# A helical minibinder on an Mrr-like N-terminal domain

The binder covered a largely helical surface, rich in aromatic side chains and bordered by arginines and lysines. That surface belongs to the target, a bacterial restriction system protein containing an Mrr-like N-terminal domain.

Target sequence: MKRSDLKRYVVEALASLGVQGTFVDVAHEIWQRHETELRMSGDLFFTWQYDIRWAKQVLQDQGLLKIERTGQKSVWILK

Starting binder, 74 residues: SIEEEVLEFFESEEHRRMAREHLRLIAEVGEERARERVLEEAKRLLAEGNAFRAAAYYSVFLEVPKLLRKLRAR

Modelled complex:
Amino acid sequence: MKRSDLKRYVVEALASLGVQGTFVDVAHEIWQRHETELRMSGDLFFTWQYDIRWAKQVLQDQGLLKIERTGQKSVWILK
Amino acid sequence: SIEEEVLEFFESEEHRRMAREHLRLIAEVGEERARERVLEEAKRLLAEGNAFRAAAYYSVFLEVPKLLRKLRAR
């Protein structure tokens, strides 16, 4: 797995969650689906929970995802 | 405070506990030495079989110094 694969996995996770979820929801969903691959990804194993925030930003910049704040939470929503 | 704002960035109580520890380490030994200790602890967590938490612990540290720099620059 490479850092760039995380964009696809964020989309996959959000779709599985009913098209929206928080960072924590997305991180757990990616782990459930891709744990073995992540464990074999070298340094990405340690950084991937940071790197999914980068992936989210890229998707948002591309118009594929939006962020809505509800109080102290940010909800990631597939467009 | 800046430290409280850093903690509020994290929505998980577990991540906030990690961030609080990271802030303490940075204050005690500086960012570079704190990073070394955080990586050592993440490796220990992984060796114990706590892989998700190991990755979270290191990933939270990647955010904390960035947030500090951003908030101090205001």

All structures and binding effects here were computed, and would need confirming by experiment.

The binder's fourth helix lay across the target's F45 to R53 stretch, with the third helix alongside and the loop after the first helix reaching toward target K73 and S74. Each mutant was made from and compared with the working design, the best binder so far, which at first was the starting sequence.

## The fourth helix on the aromatic face

Introducing A55G into the binder sharply decreased its predicted affinity. The alanine methyl had rested against target F45, and without it the binder could not be placed reliably. Glycine probably cost both that contact and some helix stability.

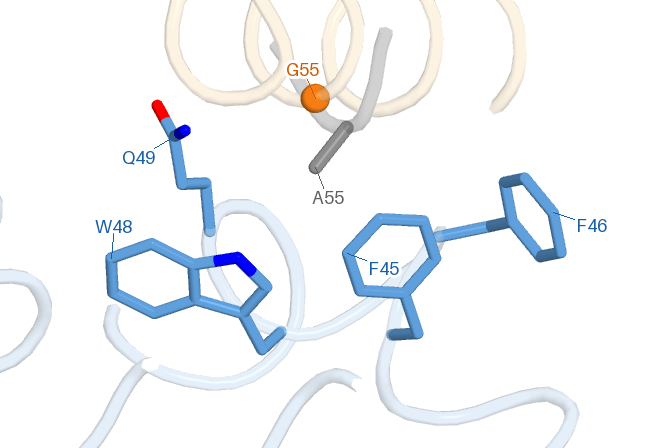
Binder edit A55G, with the old side chain in gray, the new residue in orange, and target F45, F46, W48 and Q49 in blue. Each close-up shows one of several predicted models, with close polar atoms joined by dashes; the text follows the consensus of the predictions, so the two can differ.

In this binder, E63Y greatly reduced predicted binding. The glutamate had lain against target Y50 and formed a salt bridge with target R53, while the mutant had no convincing bound structure. Charge need not have been the cause, since a rigid, bulky ring may simply have fitted poorly there.

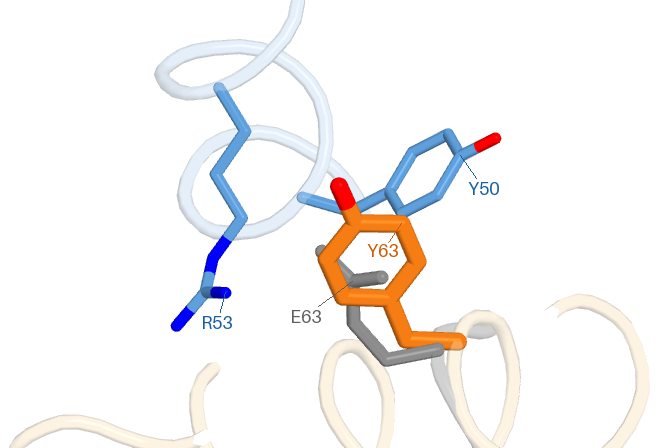
Binder edit E63Y beside target Y50 and R53.

Binding was computed for A55P with Y58F, which hurt it badly. Binder A55 had touched target F45, and binder Y58 target F46 and T47, but the complex now became uncertain. Proline tends to disrupt a helix, although its effect could not be separated from the loss of the tyrosine hydroxyl.

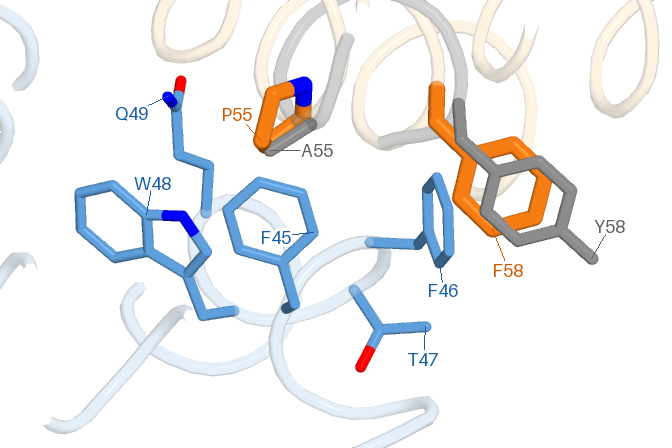
Binder edits A55P and Y58F along target F45 to Q49.

Carrying F52L, the binder formed a far weaker predicted interaction than the working design. The ring had nestled among target A27, H28, W31, W48 and Q49, with the residue's backbone hydrogen-bonded to Q49. Leucine gave no dependable placement, suggesting that this pocket needed a broad, flat side chain as well as a hydrophobic one.

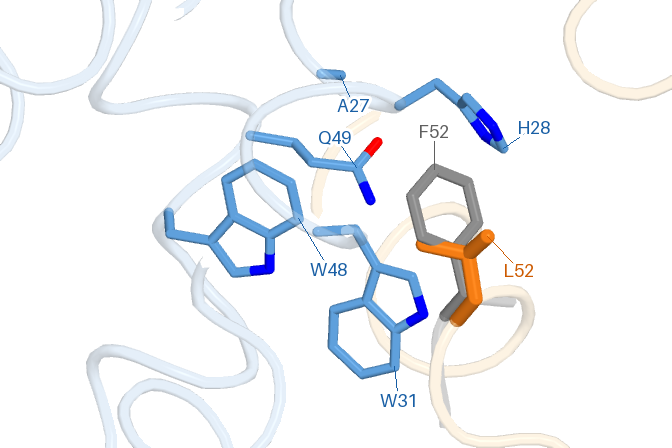
Binder edit F52L among target A27, H28, W31, W48 and Q49.

## The loop beside the basic edge

Introducing E11L steeply lowered the binder's computed affinity. This loop glutamate had leaned on target K73 and hydrogen-bonded to the backbone of target S74. No clear binding mode emerged with leucine, perhaps because its side chain could neither accept that bond nor complement the nearby positive charge.

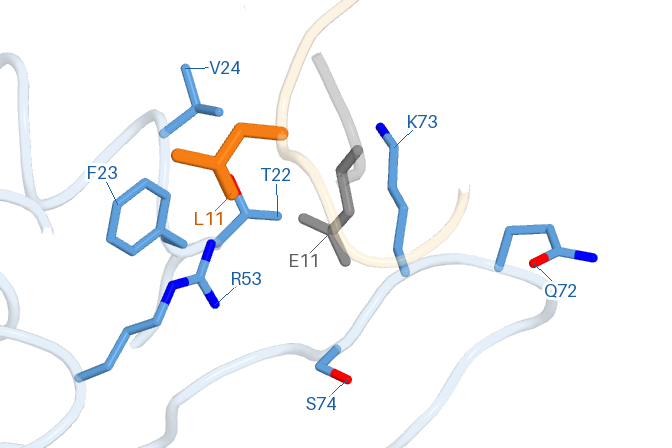
Binder edit E11L, laid onto the earlier pose, near target F23, Q72, K73 and S74.

## The aromatic face and its rim

Together, F52D and L62A severely reduced modelled binding. Binder F52 had filled the pocket by target W31 and W48, and binder L62 had covered target T47 and Y50. The mutant's position was unresolved. Burying a carboxylate among aromatic rings would be costly, and alanine would cover less surface, so either edit could have contributed.

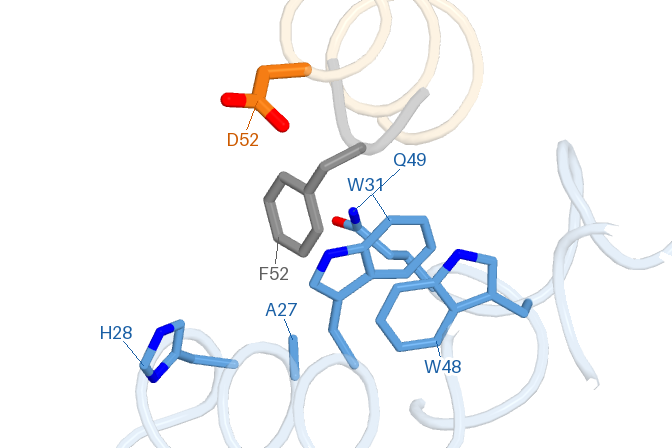
Binder edit F52D among target A27, H28, W31, W48 and Q49.

When F52G was evaluated with A55V, predicted binding suffered heavily. No trustworthy structure replaced the old contacts of binder F52 with the pocket and binder A55 with target F45. Glycine presumably emptied the pocket, while branched valine may have crowded a space suited to a methyl.

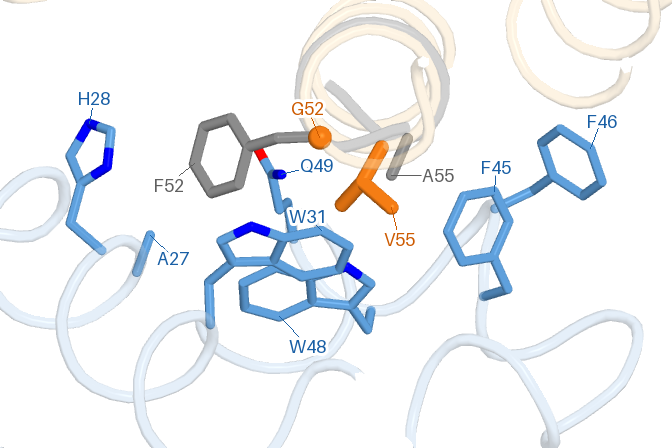
Binder edits F52G and A55V, laid onto the earlier pose, near target W31, F45 and W48.

With S12V and L62F, the binder was predicted to hold the target much more weakly than the working design did. Binder S12 had only grazed target V24, whereas L62 sat against target T47 and Y50. The new contacts could not be established, leaving open whether the larger ring or the hydrophobic loop residue was responsible.

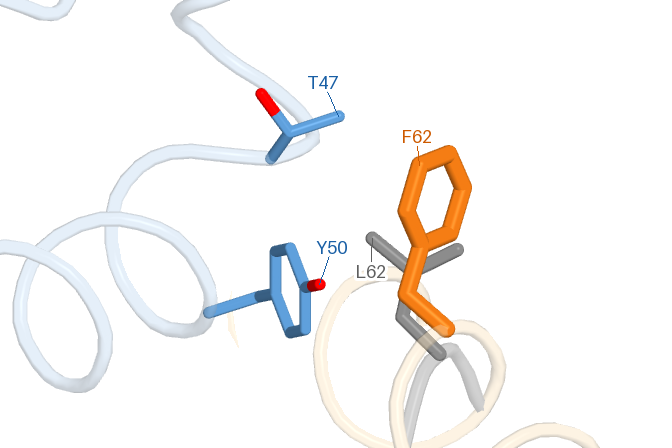
Binder edit L62F beside target T47 and Y50.

Introducing L62T alone greatly decreased the expected affinity. The leucine's contact with target T47 and Y50 gave way to an ill-defined complex. Threonine is shorter, more polar and less comfortable in a helix, so leucine's reach and shape probably mattered.

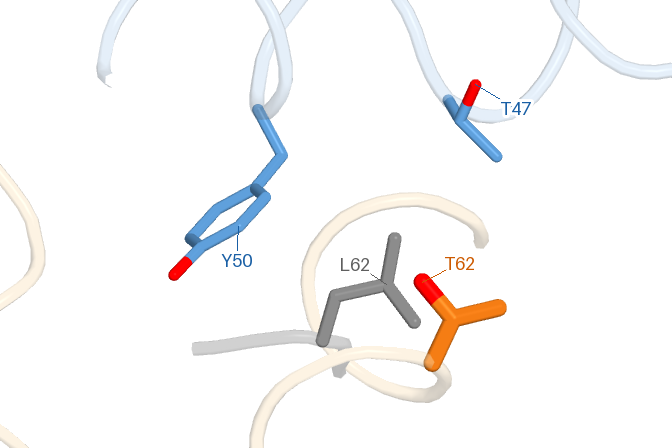
Binder edit L62T beside target T47 and Y50.

In this binder, Y58L with S59H strongly reduced computed binding. Binder Y58 had lain over target F46 and T47, while S59 hydrogen-bonded to the target backbone at F46, T47, Q49 and Y50. The mutant could not be positioned with confidence. Histidine was plausibly too large for the serine's niche, though losing the tyrosine ring may also have counted.

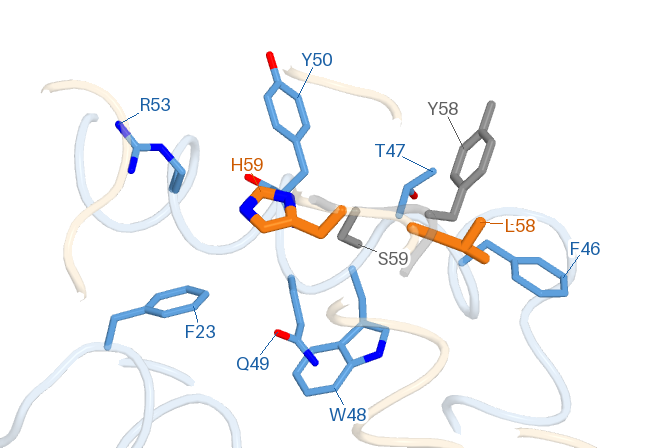
Binder edits Y58L and S59H near target F46, T47, Q49 and Y50.

Binding was modelled for L46W with L62N, which hurt it severely. Binder L46, on the third helix, had met target F45 and F46, and L62 had met target T47 and Y50. No reliable complex remained. Excess bulk at the first site or a polar amide at the second could explain the loss.

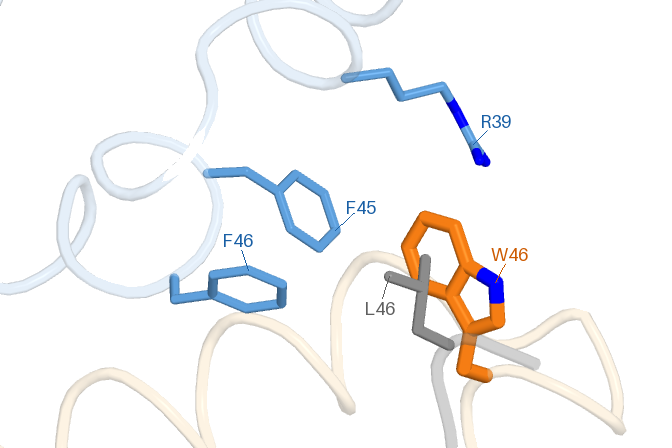
Binder edit L46W near target R39, F45 and F46.

Carrying H15W and L46Q, the binder made a far weaker computed interaction than the working design. Binder H15, on the second helix, had rested on target F23, and L46 on target F45 and F46. The mutant's placement was doubtful. Tryptophan may have been too large, or glutamine too polar for the phenylalanines.

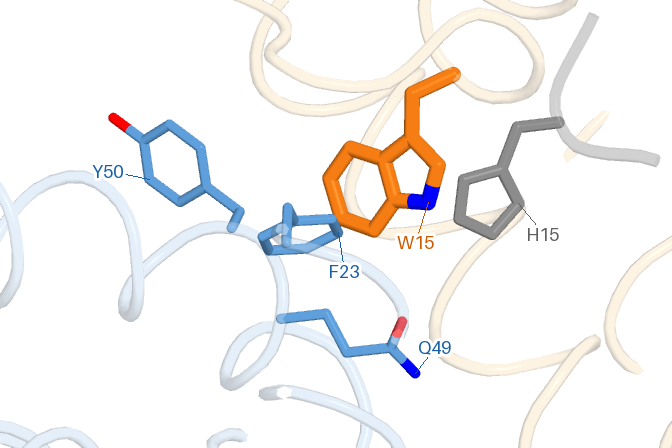
Binder edit H15W near target F23, Q49 and Y50.

## The first helix and its loop

Introducing E8D and S12D left predicted affinity essentially unchanged, and the pair was not kept. Binder residue 8 traded a glancing contact with target Q72 for one with target R69, and D12 settled more firmly on target V24 than serine had. Binder H15 gained a hydrogen bond to target Q49, but A55 lost touch with target F45, and E63 lost its salt bridge to target R53. Gains and losses may have cancelled.

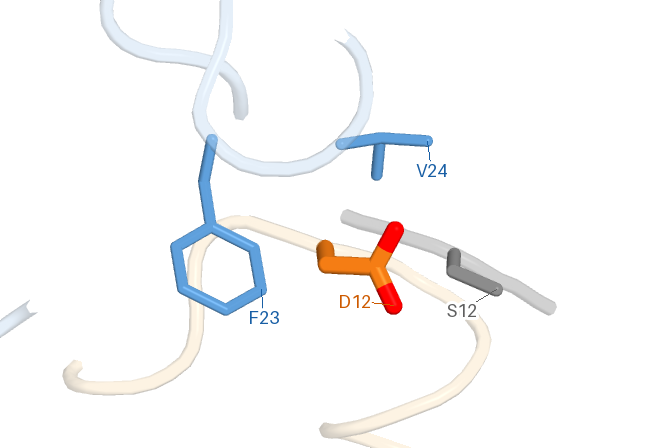
Binder edit S12D beside target F23 and V24.

In combination, E11M and A51N drastically reduced predicted binding. Binder E11 had engaged target K73 and S74, and binder A51 had tucked against target W31 and F45. No credible arrangement was found for the mutant. Methionine lacks the carboxylate and asparagine adds polar bulk beside two rings, making both plausible causes.

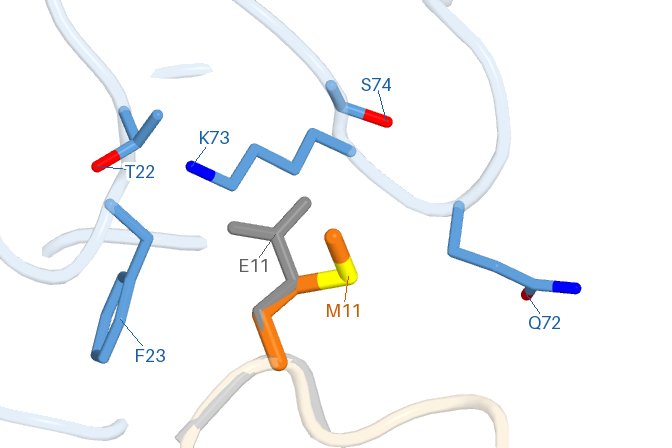
Binder edit E11M, laid onto the earlier pose, near target Q72, K73 and S74.

Binding was computed for E3D with S12D, which helped it, and this mutant became the working design. Binder residue 3 made no lasting target contact before or after, while D12 lay against target F23 and V24, where serine had only brushed V24. Binder E11 gained a salt bridge to target K56 and a hydrogen bond to target W76, and binder H15 a hydrogen bond to target Q49. Packing was lost between binder A42, F52 and A55 and target F46, Q49 and F45, respectively. A more acidic loop may have suited this basic edge, but S12D had brought no gain alongside E8D, so neither edit could take sole credit.

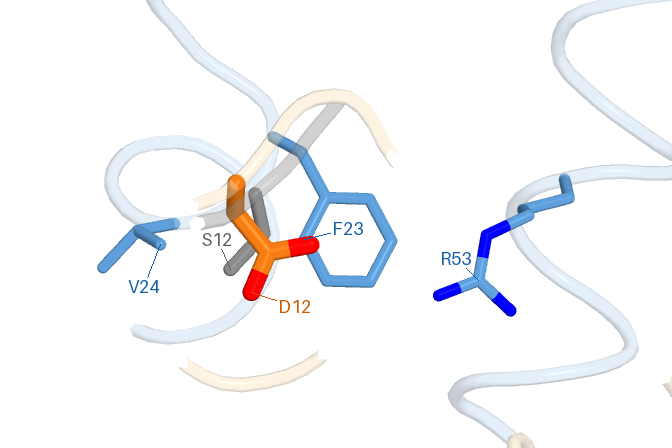
Binder edit S12D near target F23, V24 and R53, with the old binder laid onto the new pose.

## The flanks of the aromatic face

Carrying E63Q, the binder formed a predicted interaction that roughly matched the new working design's, and the edit was not retained. Glutamine lay against target Y50 just as glutamate had. The salt bridge to target R53 was already absent in this background, so the negative charge appeared dispensable.

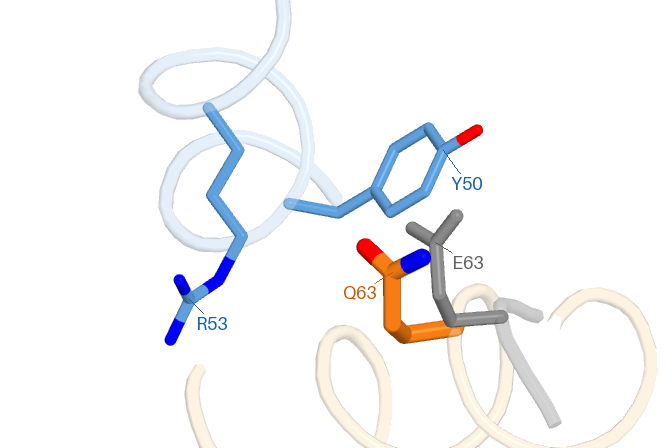
Binder edit E63Q beside target Y50 and R53.

Introducing D12L and L46R sharply decreased modelled affinity. Binder D12 had contacted target F23 and V24, and L46 target F45 and F46, but the mutant had no well-defined position. Removing the loop's charge or setting a charge against the phenylalanines could each have done the damage.

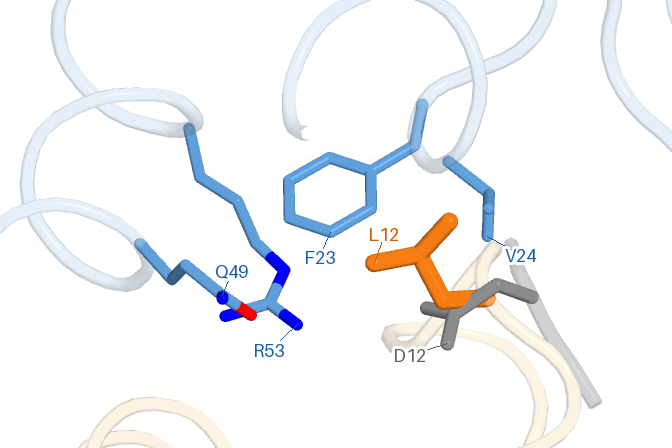
Binder edit D12L, laid onto the earlier pose, near target F23, V24, Q49 and R53.

In this binder, E63R greatly boosted predicted binding and joined the working design. Arginine kept the contact with target Y50 and also lay against target R53, despite their like charges. Binder E11 left target K56 and W76 to return to target K73 and hydrogen-bond with S74, including its backbone, while binder F9 lost contact with target R53. Arginines can stack together, and a long, flexible side chain may have fitted where tyrosine could not, but the contacts did not fully explain so large a gain.

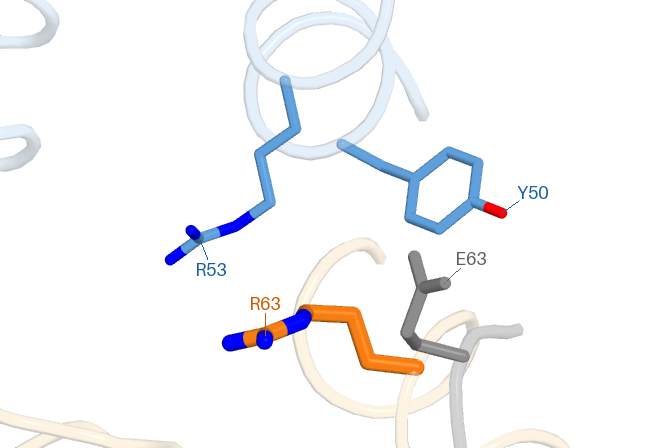
Binder edit E63R beside target Y50 and R53.

## The whole interface

The best design carried E3D, S12D and E63R. It was predicted to bind far better than the start, through a confidently modelled interface in which binder E11 also formed a salt bridge with target R69, and binder L39, A42 and K43 gathered around target F46.

Final sequence: SIDEEVLEFFEDEEHRRMAREHLRLIAEVGEERARERVLEEAKRLLAEGNAFRAAAYYSVFLRVPKLLRKLRAR

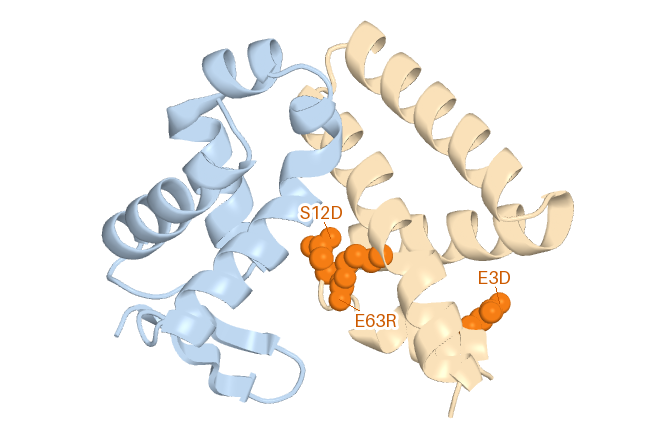
The final complex, with the target pale blue, the binder pale orange, and the side chains from E3D, S12D and E63R as orange spheres.

Against this target, the predictions favored a closely fitted fourth helix: an aromatic ring at binder position 52 for the pocket by target W31 and W48, alanine at 55 against target F45, and leucine at 62 over target T47 and Y50. At binder position 63 they preferred arginine and tolerated glutamate or glutamine. In the binder's loop they favored glutamate at 11 for the basic edge, and aspartate at 12 when paired with E3D.

They also supported keeping the binder's H15, hydrophobic L46, small A51, aromatic Y58 and backbone-binding S59, although these were changed only in pairs. They disfavored hydrophobic replacements in the loop, smaller side chains at binder positions 52 and 62, glycine at 55 and tyrosine at 63.